Designing a minibinder for a Thermosediminibacter nucleotidyltransferase domain

The target is a polymerase beta nucleotidyltransferase domain-containing protein from Thermosediminibacter, shown here as what may be just one domain: MARTAKDMTSEERQIYKKFLRQKSILEKKALEERYEEAWNSAKKAAELLYTKFRAERVLVFGSLTDRSRFNKWSDIDIAVSGLADEIFFKAVAEVTSLDSKFKIDLIDLDNCAASLKERIDREGVRM

The starting design is a minibinder of 65 residues: MRKGETKKEERERIEKAAFNMIKSLENQIEELIRQGAPGSEIEERIKQIEGAKKRRRKSLDMVDQ

Predicted structure:
């Protein structure tokens, strides 16, 4: 049975719809897994900051704290306070290279805009 | 295997981290200028850059100790 490229049968449309639905399910599942991985990396970063670098406070903020804002391009946003000057960039270097799957942005609460600090204090998840 | 190989790697990581942070702050200043932001916003980033340069020096000195 010959058909033109413009015409899809009802059956061909159903197969196409099923394919698109399956793709959407796989993409949602992959995003859920990435979200969990991002939180695992954030926890490892916080542990490193507390135990090796003696941070006073570590918070996660940004899209990781709101699943509806999280996507496959999302960074991990971490705020820290209490790092000594002489170890500060060693800490930044180790945290930002902790997991190649995610860009980790480290904000220094002791040297950031007051409005940003207030937002992080209000909305962040203390680790 | 000498101290330079381990300390050299640590110095390089510190330099890269400081460079990236300072560059990011410079990019923020450039964007603030394009937006016509108040000078106080620009001055705040300049102070953060000065602080980062001080901490870079202290961090590098610590590696040498």
């Amino acid at each position: 049975m010959a058909r033109t490229a413009k015409d899809m049968t009802s059956e061909e449309r159903q197969i196409y719809k099923k394919f698109l639905r399956q793709k959407s399910i796989l993409e949602k599942k992959a995003l859920e897994e990435r979200y969990e991985e991002a939180w695992n990396s954030a926890k490892k970063a916080a542990e490193l900051l507390y135990t090796k670098f003696r941070a006073e406070r570590v918070l996660v903020f940004g899209s990781l704290t709101d699943r509806s804002r999280f996507n496959k391009w999302s960074d991990i946003d971490i705020a820290v306070s209490g790092l000594a000057d002489e170890i500060f960039f060693k800490a930044v270097a180790e945290v930002t290279s902790l997991d190649s799957k995610f860009k980790i942005d480290l904000i220094d609460l002791d040297n950031c805009a007051a409005s940003l600090k207030e937002r992080i204090d209000r909305e962040g998840v203390r680790m | 295997m000498r101290k330079g190989e381990t300390k050299k790697e640590e110095r390089e990581r510190i330099e890269k981290a400081a460079f990236n942070m300072i560059k990011s702050l410079e990019n923020q200043i450039e964007e603030l200028i394009r937006q016509g932001a108040p000078g106080s916003e620009i001055e705040e980033r300049i102070k953060q850059i000065e602080g980062a340069k001080k901490r870079r020096r202290k961090s590098l000195d610590m590696v040498d100790q």

The site on the target includes an acidic loop at Asp85 and Glu86, a helix bearing Phe88, Phe89, Lys90, Val92 and Ala93, a strand carrying Asp108, and a loop from Asn111 to Ala113. The binder meets it with two helices. All the structures and binding outcomes here come from computation, and none from measurement. Each step mutates the working design, the best binder so far, and is judged against it.

With alanine in place of Lys54 and arginine in place of Lys58, both in the binder's second helix, does binding match, exceed or fall short of the starting design's? Prediction: it falls far short. Lys54 only grazes the target's Asp85, while Lys58 forms a salt bridge with it and rests against Glu86. Arginine keeps that positive charge, yet the variant has no reliable placement on the target. The old contacts do not explain so large a loss, and we keep neither mutation.

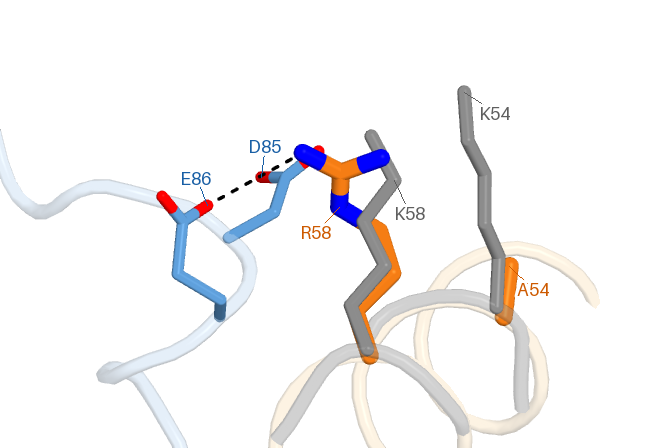
Alanine in place of Lys54 and arginine in place of Lys58 near the target's Asp85 and Glu86, with old side chains gray, new ones orange and target residues blue. These views use one predicted model apiece and draw its polar contacts as dashes; the text follows the consensus of the predictions, so the two can differ.

True or false: lysine in place of Arg56, in the second helix, strengthens binding? Prediction: false; binding is essentially unchanged. Both side chains lie against the target's Phe89, and both have a long hydrocarbon stem that can cover an aromatic ring. Arg56 stays.

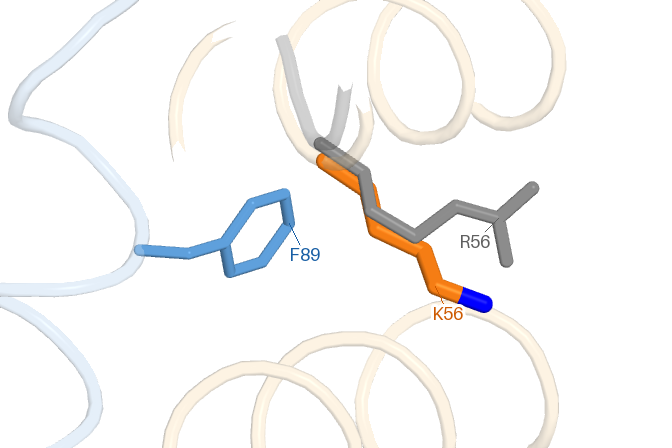
Lysine in place of Arg56, beside the target's Phe89.

Does tyrosine in place of Glu44, earlier in that helix, damage binding? Prediction: it doesn't; binding is stable. Glutamate touches the target's Ala113. Tyrosine contacts both Cys112 and Ala113 and hydrogen-bonds to their backbone, while the binder's Gln48 gains a hydrogen bond to the backbone of the target's Asn111. These additions bring no clear predicted benefit, so Glu44 stays.

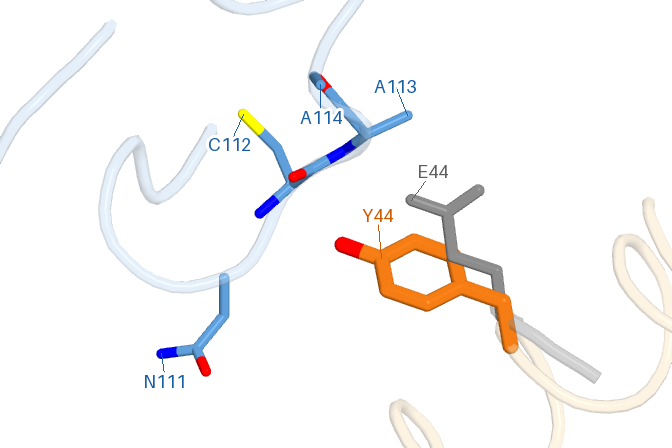
Tyrosine in place of Glu44, with the target's Asn111 through Ala114.

Should we expect a boost in binding from tryptophan in place of Glu10 and glutamine in place of Ile14, both in the first helix? Prediction: no, expect a steep decline. Glu10 forms a salt bridge with the target's Lys90, and Ile14 sits against Phe89. The variant gives up the acid, puts a polar amide where a hydrophobic side chain met the ring, and finds no dependable pose. Either change could be responsible, and both are dropped.

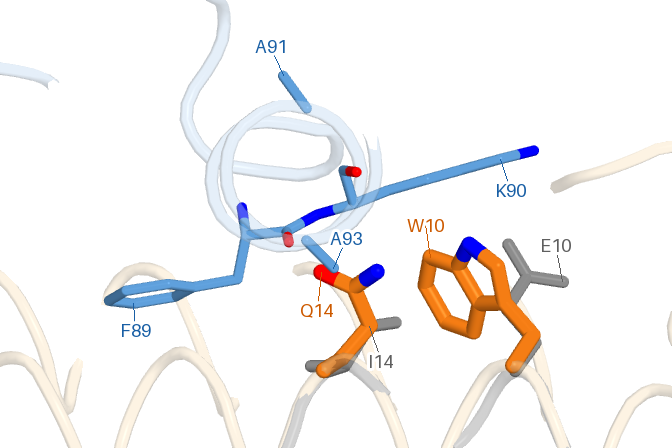
Tryptophan in place of Glu10 and glutamine in place of Ile14, overlaid on the earlier pose near the target's Phe89, Lys90 and Ala93.

How does binding shift, if at all, with histidine in place of Arg13 in the first helix? Prediction: it shifts upward. Arginine only brushes the target's Ala93 and Glu94, and histidine only brushes Ala93. Elsewhere, the binder's Arg2 comes to rest against the target's Glu94. Perhaps the shorter side chain makes room for it, but the contacts at position 13 explain little. His13 enters the working design.

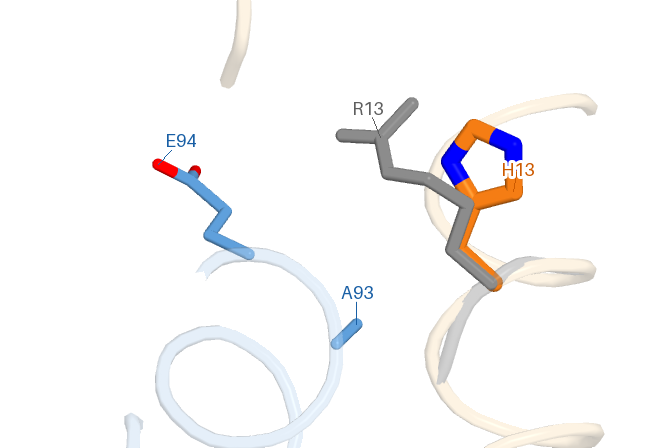
Histidine in place of Arg13, near the target's Ala93 and Glu94.

With serine in place of Ala17 in the first helix and serine in place of Glu44 in the second, is binding retained, raised or lowered? Prediction: it is lowered sharply. Ala17 nestles against the target's Val92 and Ala93, and Glu44 against Ala113. The variant adopts a different pose, in which neither serine keeps steady contact. A hydroxyl may be unwelcome on the nonpolar patch facing position 17, but this pair cannot prove it. Both are discarded.

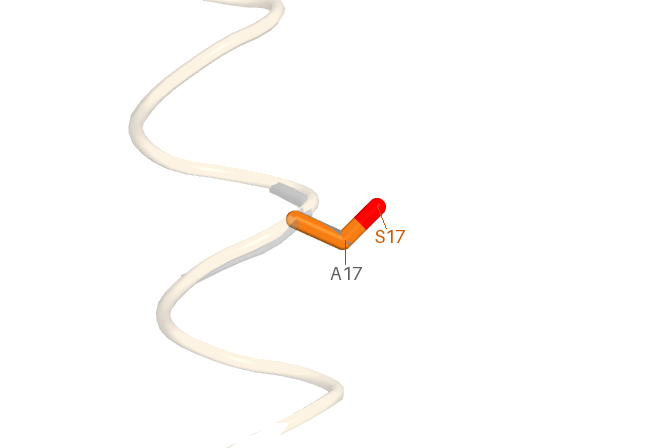
Serine in place of Ala17, with the earlier binder laid onto the variant's pose.

True or false: serine in place of Arg56 improves binding? Prediction: false; binding gets much weaker. Serine still touches the target's Phe89, so the contact partner alone does not explain the drop. Since lysine is tolerated here, we might infer that serine covers too little of the ring, or supports the helix less well. We keep Arg56.

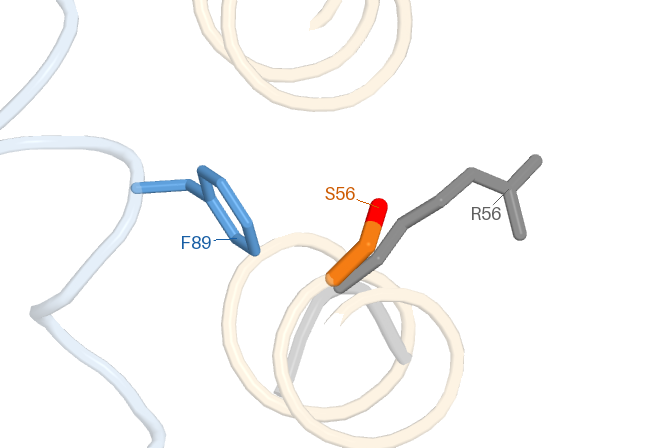
Serine in place of Arg56, next to the target's Phe89.

Does leucine in place of the neighboring Arg55 harm binding? Prediction: it does; binding suffers badly. Arg55 lies along the target's Asp85, Phe88 and Phe89 and forms a salt bridge with Asp108. Leucine could suit the rings but offers the acids nothing, and no convincing pose emerges. A positive charge appears to matter here, and Arg55 remains.

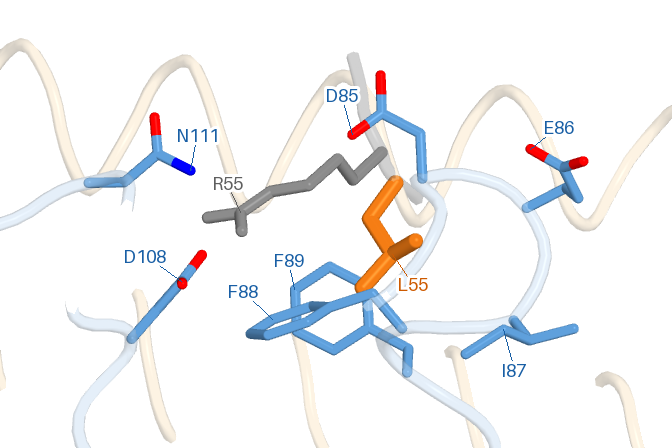
Leucine in place of Arg55, overlaid on the earlier pose among the target's Asp85, Phe88, Phe89 and Asp108.

Should we expect phenylalanine in place of Arg56 to boost binding? Prediction: no, expect no change. The new ring lies against the target's Phe89, as arginine does. With lysine and phenylalanine tolerated and serine not, position 56 seems to need bulk more than charge. The working design is unchanged.

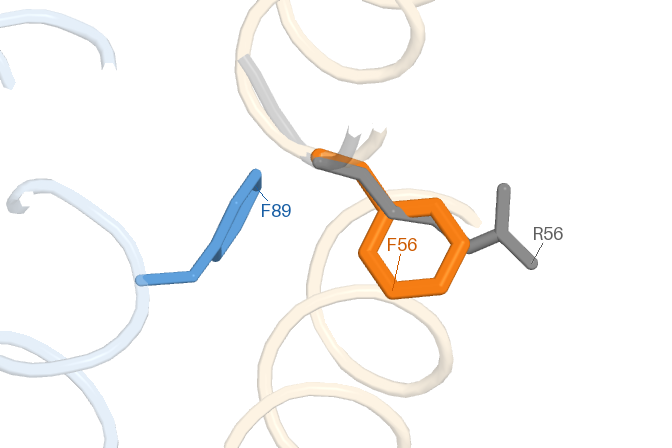
Phenylalanine in place of Arg56, with the target's Phe89.

Which way does binding move, if at all, with arginine in place of Met62, late in the second helix? Prediction: it moves far downward. Methionine rests on the target's Glu86. Arginine touches Glu86 and Ile87, and the binder's Arg2 gains a hydrogen bond to the backbone of the target's Ala93. The new charge forms no salt bridge with the nearby acid, but the contacts leave the loss unexplained. Met62 stays.

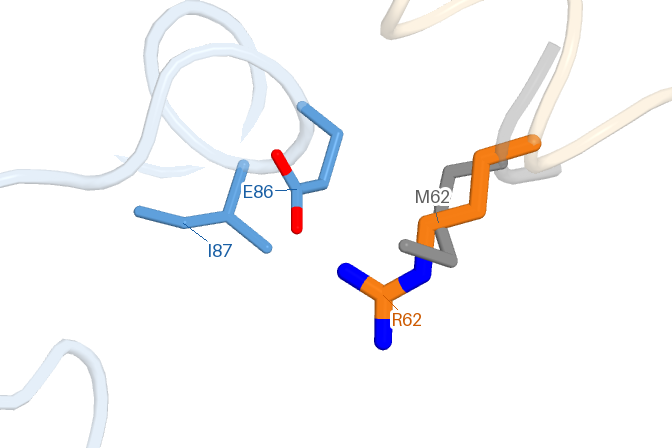
Arginine in place of Met62, near the target's Glu86 and Ile87.

Does a variant with tyrosine in place of Met21, in the first helix, match, exceed or fall short of the working design's binding? Prediction: it exceeds it. Both side chains lie against the target's Phe88 and Phe89. The partners are the same, so the gain plausibly comes from fit: a broad, rigid ring may suit these phenylalanines better than a flexible chain does. Tyr21 is carried forward.

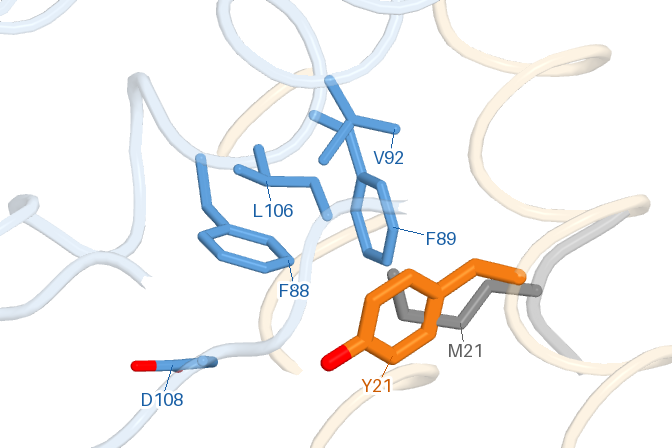
Tyrosine in place of Met21, with the target's Phe88, Phe89, Val92, Leu106 and Asp108.

True or false: asparagine in place of Tyr21, together with leucine in place of Arg56, strengthens binding? Prediction: false; binding weakens greatly. Tyr21 covers the target's Phe88 and Phe89, and Arg56 also meets Phe89. The variant cannot be placed with any certainty. Small, polar asparagine is the likelier cause, given that position 56 accepts a hydrophobic ring, but neither mutation is tested alone. Neither is kept.

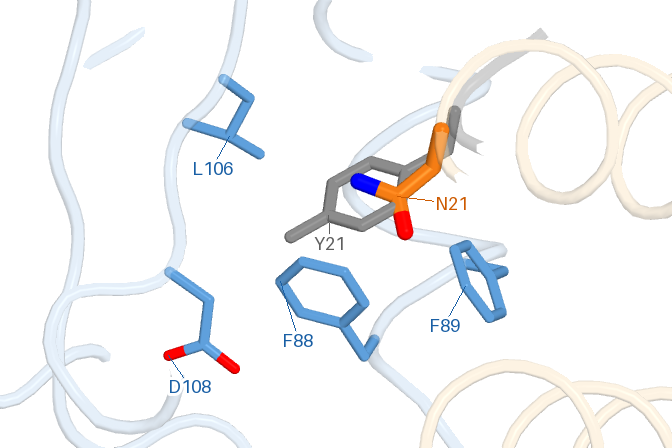
Asparagine in place of Tyr21, near the target's Phe88, Phe89, Leu106 and Asp108.

Is binding damaged by leucine in place of Ala18 in the first helix and lysine in place of Arg45 in the second? Prediction: it is, and severely. Ala18 sits directly against the target's Phe89, whereas Arg45 hardly reaches Ala113. No reliable pose remains. Leucine may be too big for the space beside the ring, although the lysine cannot be cleared of blame. We set both aside.

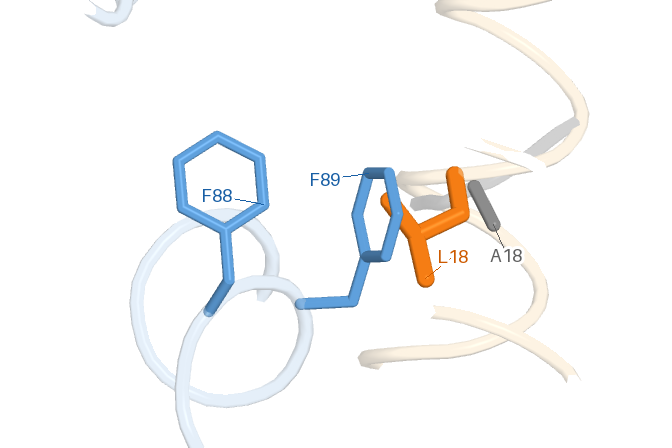
Leucine in place of Ala18, overlaid on the earlier pose by the target's Phe88 and Phe89.

Should we expect stronger binding with lysine in place of Arg55? Prediction: yes, a boost is likely. Lysine keeps arginine's contacts with the target's Asp85, Phe88 and Phe89, and now forms salt bridges with Asp85 as well as Asp108. The binder's Tyr21 also gains a hydrogen bond to the backbone of the target's Asp108, and the backbone of the binder's Gln48 gains one to the target's Asn111. Lysine apparently supplies the charge that leucine lacks, in a shape that fits between the acids better than arginine's. Lys55 joins the working design.

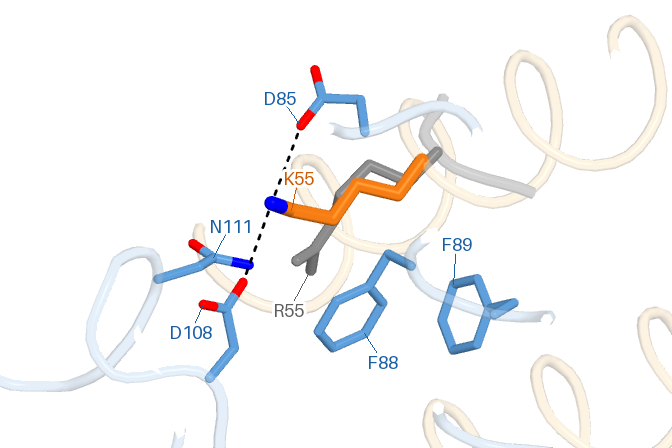
Lysine in place of Arg55, among the target's Asp85, Phe88, Phe89, Asp108 and Asn111.

What happens to binding with asparagine in place of Ala18 and proline in place of Ala52, one in each helix? Prediction: it drops steeply. Both alanines touch the target's Phe89. In the variant the pose changes, and neither replacement holds a steady contact. Asparagine is larger and polar, and proline tends to break a helix, so either could disturb the close fit around the ring. The alanines stay.

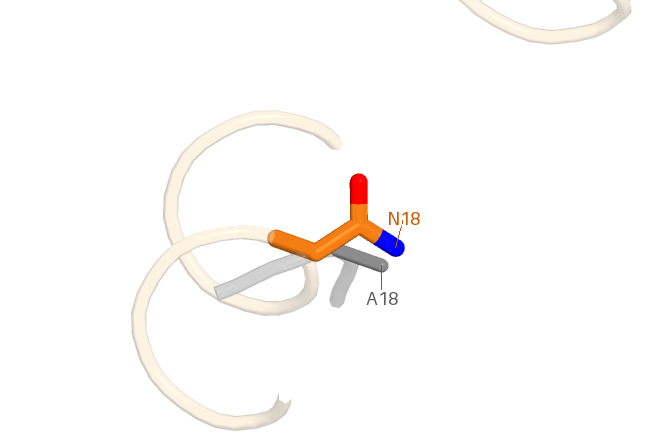
Asparagine in place of Ala18, with the earlier binder laid onto the variant's pose.

With arginine in place of Glu10 and aspartate in place of Ala17, does binding hold, rise or fall? Prediction: it falls a long way. The mutations put a positive charge where glutamate paired with the target's Lys90, and a negative charge where alanine met the nonpolar Val92 and Ala93. The variant has no trustworthy pose. Both changes look chemically unfavorable, but we cannot separate their effects, and we keep neither.

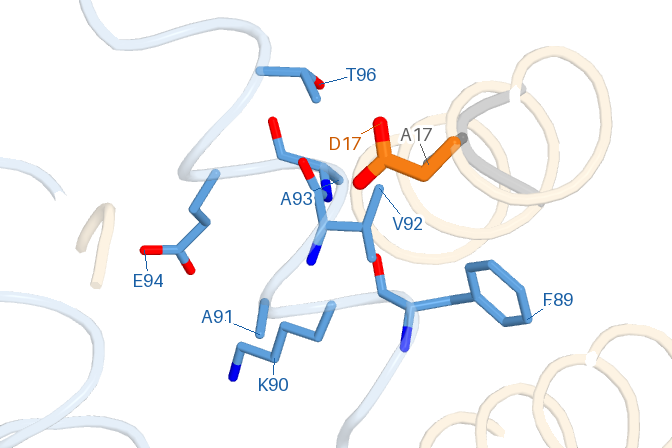
Aspartate in place of Ala17, overlaid on the earlier pose near the target's Phe89, Val92 and Ala93.

True or false: alanine in place of Ser59, in the second helix, makes binding stronger? Prediction: false; binding gets weaker. Serine hydrogen-bonds to the backbone of the target's Asp85, Glu86 and Phe89. Alanine merely touches Glu86, and the pose shifts. The binder's Ala17 now reaches the target's Phe89, and Tyr21 reaches Val92 and hydrogen-bonds to the backbone of Leu106. Meanwhile, the binder's Glu10 loses its contact and salt bridge with the target's Lys90, and Arg2 loses a hydrogen bond to Ser97. The hydroxyl seems to hold the binder in register, so Ser59 stays.

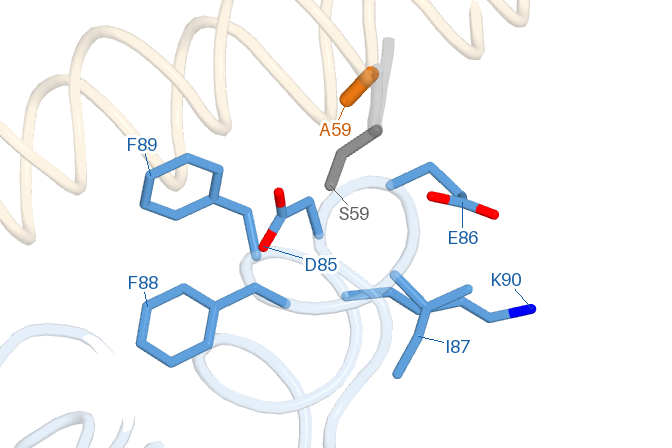
Alanine in place of Ser59, with the target's Asp85 through Lys90.

Does binding suffer with leucine in place of Gln48 and leucine in place of Lys58, both in the second helix? Prediction: it doesn't; binding improves. Leu48 keeps glutamine's contacts with the target's Asn111 and Cys112, retains the bond from its own backbone to Asn111, and adds contact with Ala113. Leu58 still lies against the target's Asp85 and Glu86 but gives up the salt bridge. The binder's Glu44 also gains a hydrogen bond to the backbone of the target's Ala114. Leucine favors helices and may cover these loops better, while Lys55 still pairs with Asp85. The credit belongs to the pair, and both are kept.

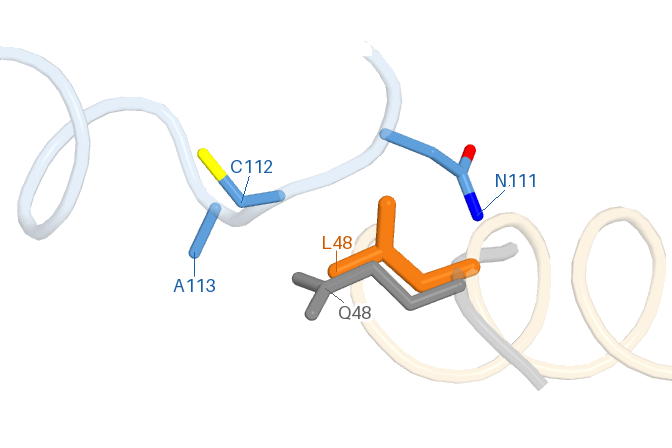
Leucine in place of Gln48, beside the target's Asn111, Cys112 and Ala113.

This working design is the best overall. It differs from the start by His13, Tyr21, Leu48, Lys55 and Leu58, is predicted to bind far better, and has a confidently modelled interface.

Its sequence is: MRKGETKKEEREHIEKAAFNYIKSLENQIEELIRQGAPGSEIEERIKLIEGAKKKRRLSLDMVDQ

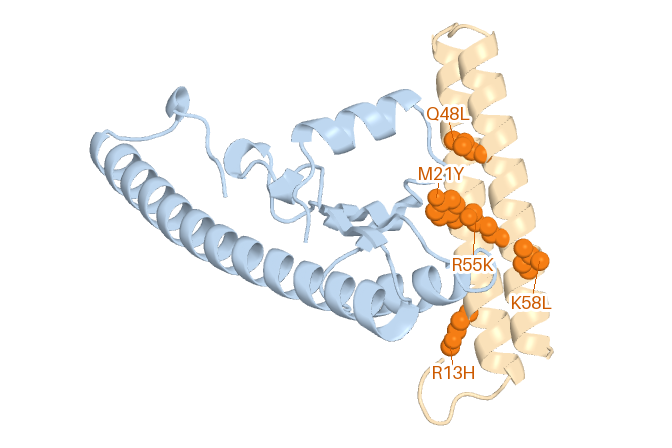
The whole final complex, with the target pale blue, the binder pale orange and the side chains that differ from the start as orange spheres.

What, then, does this target want from a binder? The predictions favor a close wrap around its Phe89 and neighboring Phe88, with tyrosine at binder position 21 and a large side chain, charged or aromatic, at 56. Ile14, Ala18 and Ala52 complete that wrap, and Ala17 meets the target's Val92 and Ala93. These four appear to suit their places, although they are only ever mutated alongside another residue, as is Glu10, which pairs with the target's Lys90.

Among the polar contacts, the predictions favor lysine at binder position 55, between the target's Asp85 and Asp108, and a serine hydroxyl at 59 to grip the target's backbone. Toward the edges they favor histidine at 13, methionine over arginine at 62, and leucines together at 48 and 58. They argue against removing the charge at 55, shrinking 56 to serine or losing the hydroxyl at 59, and, less certainly, against polar or bulkier replacements for the interface alanines. Added contacts alone, as with tyrosine at 44 or arginine at 62, do not assure better predicted binding.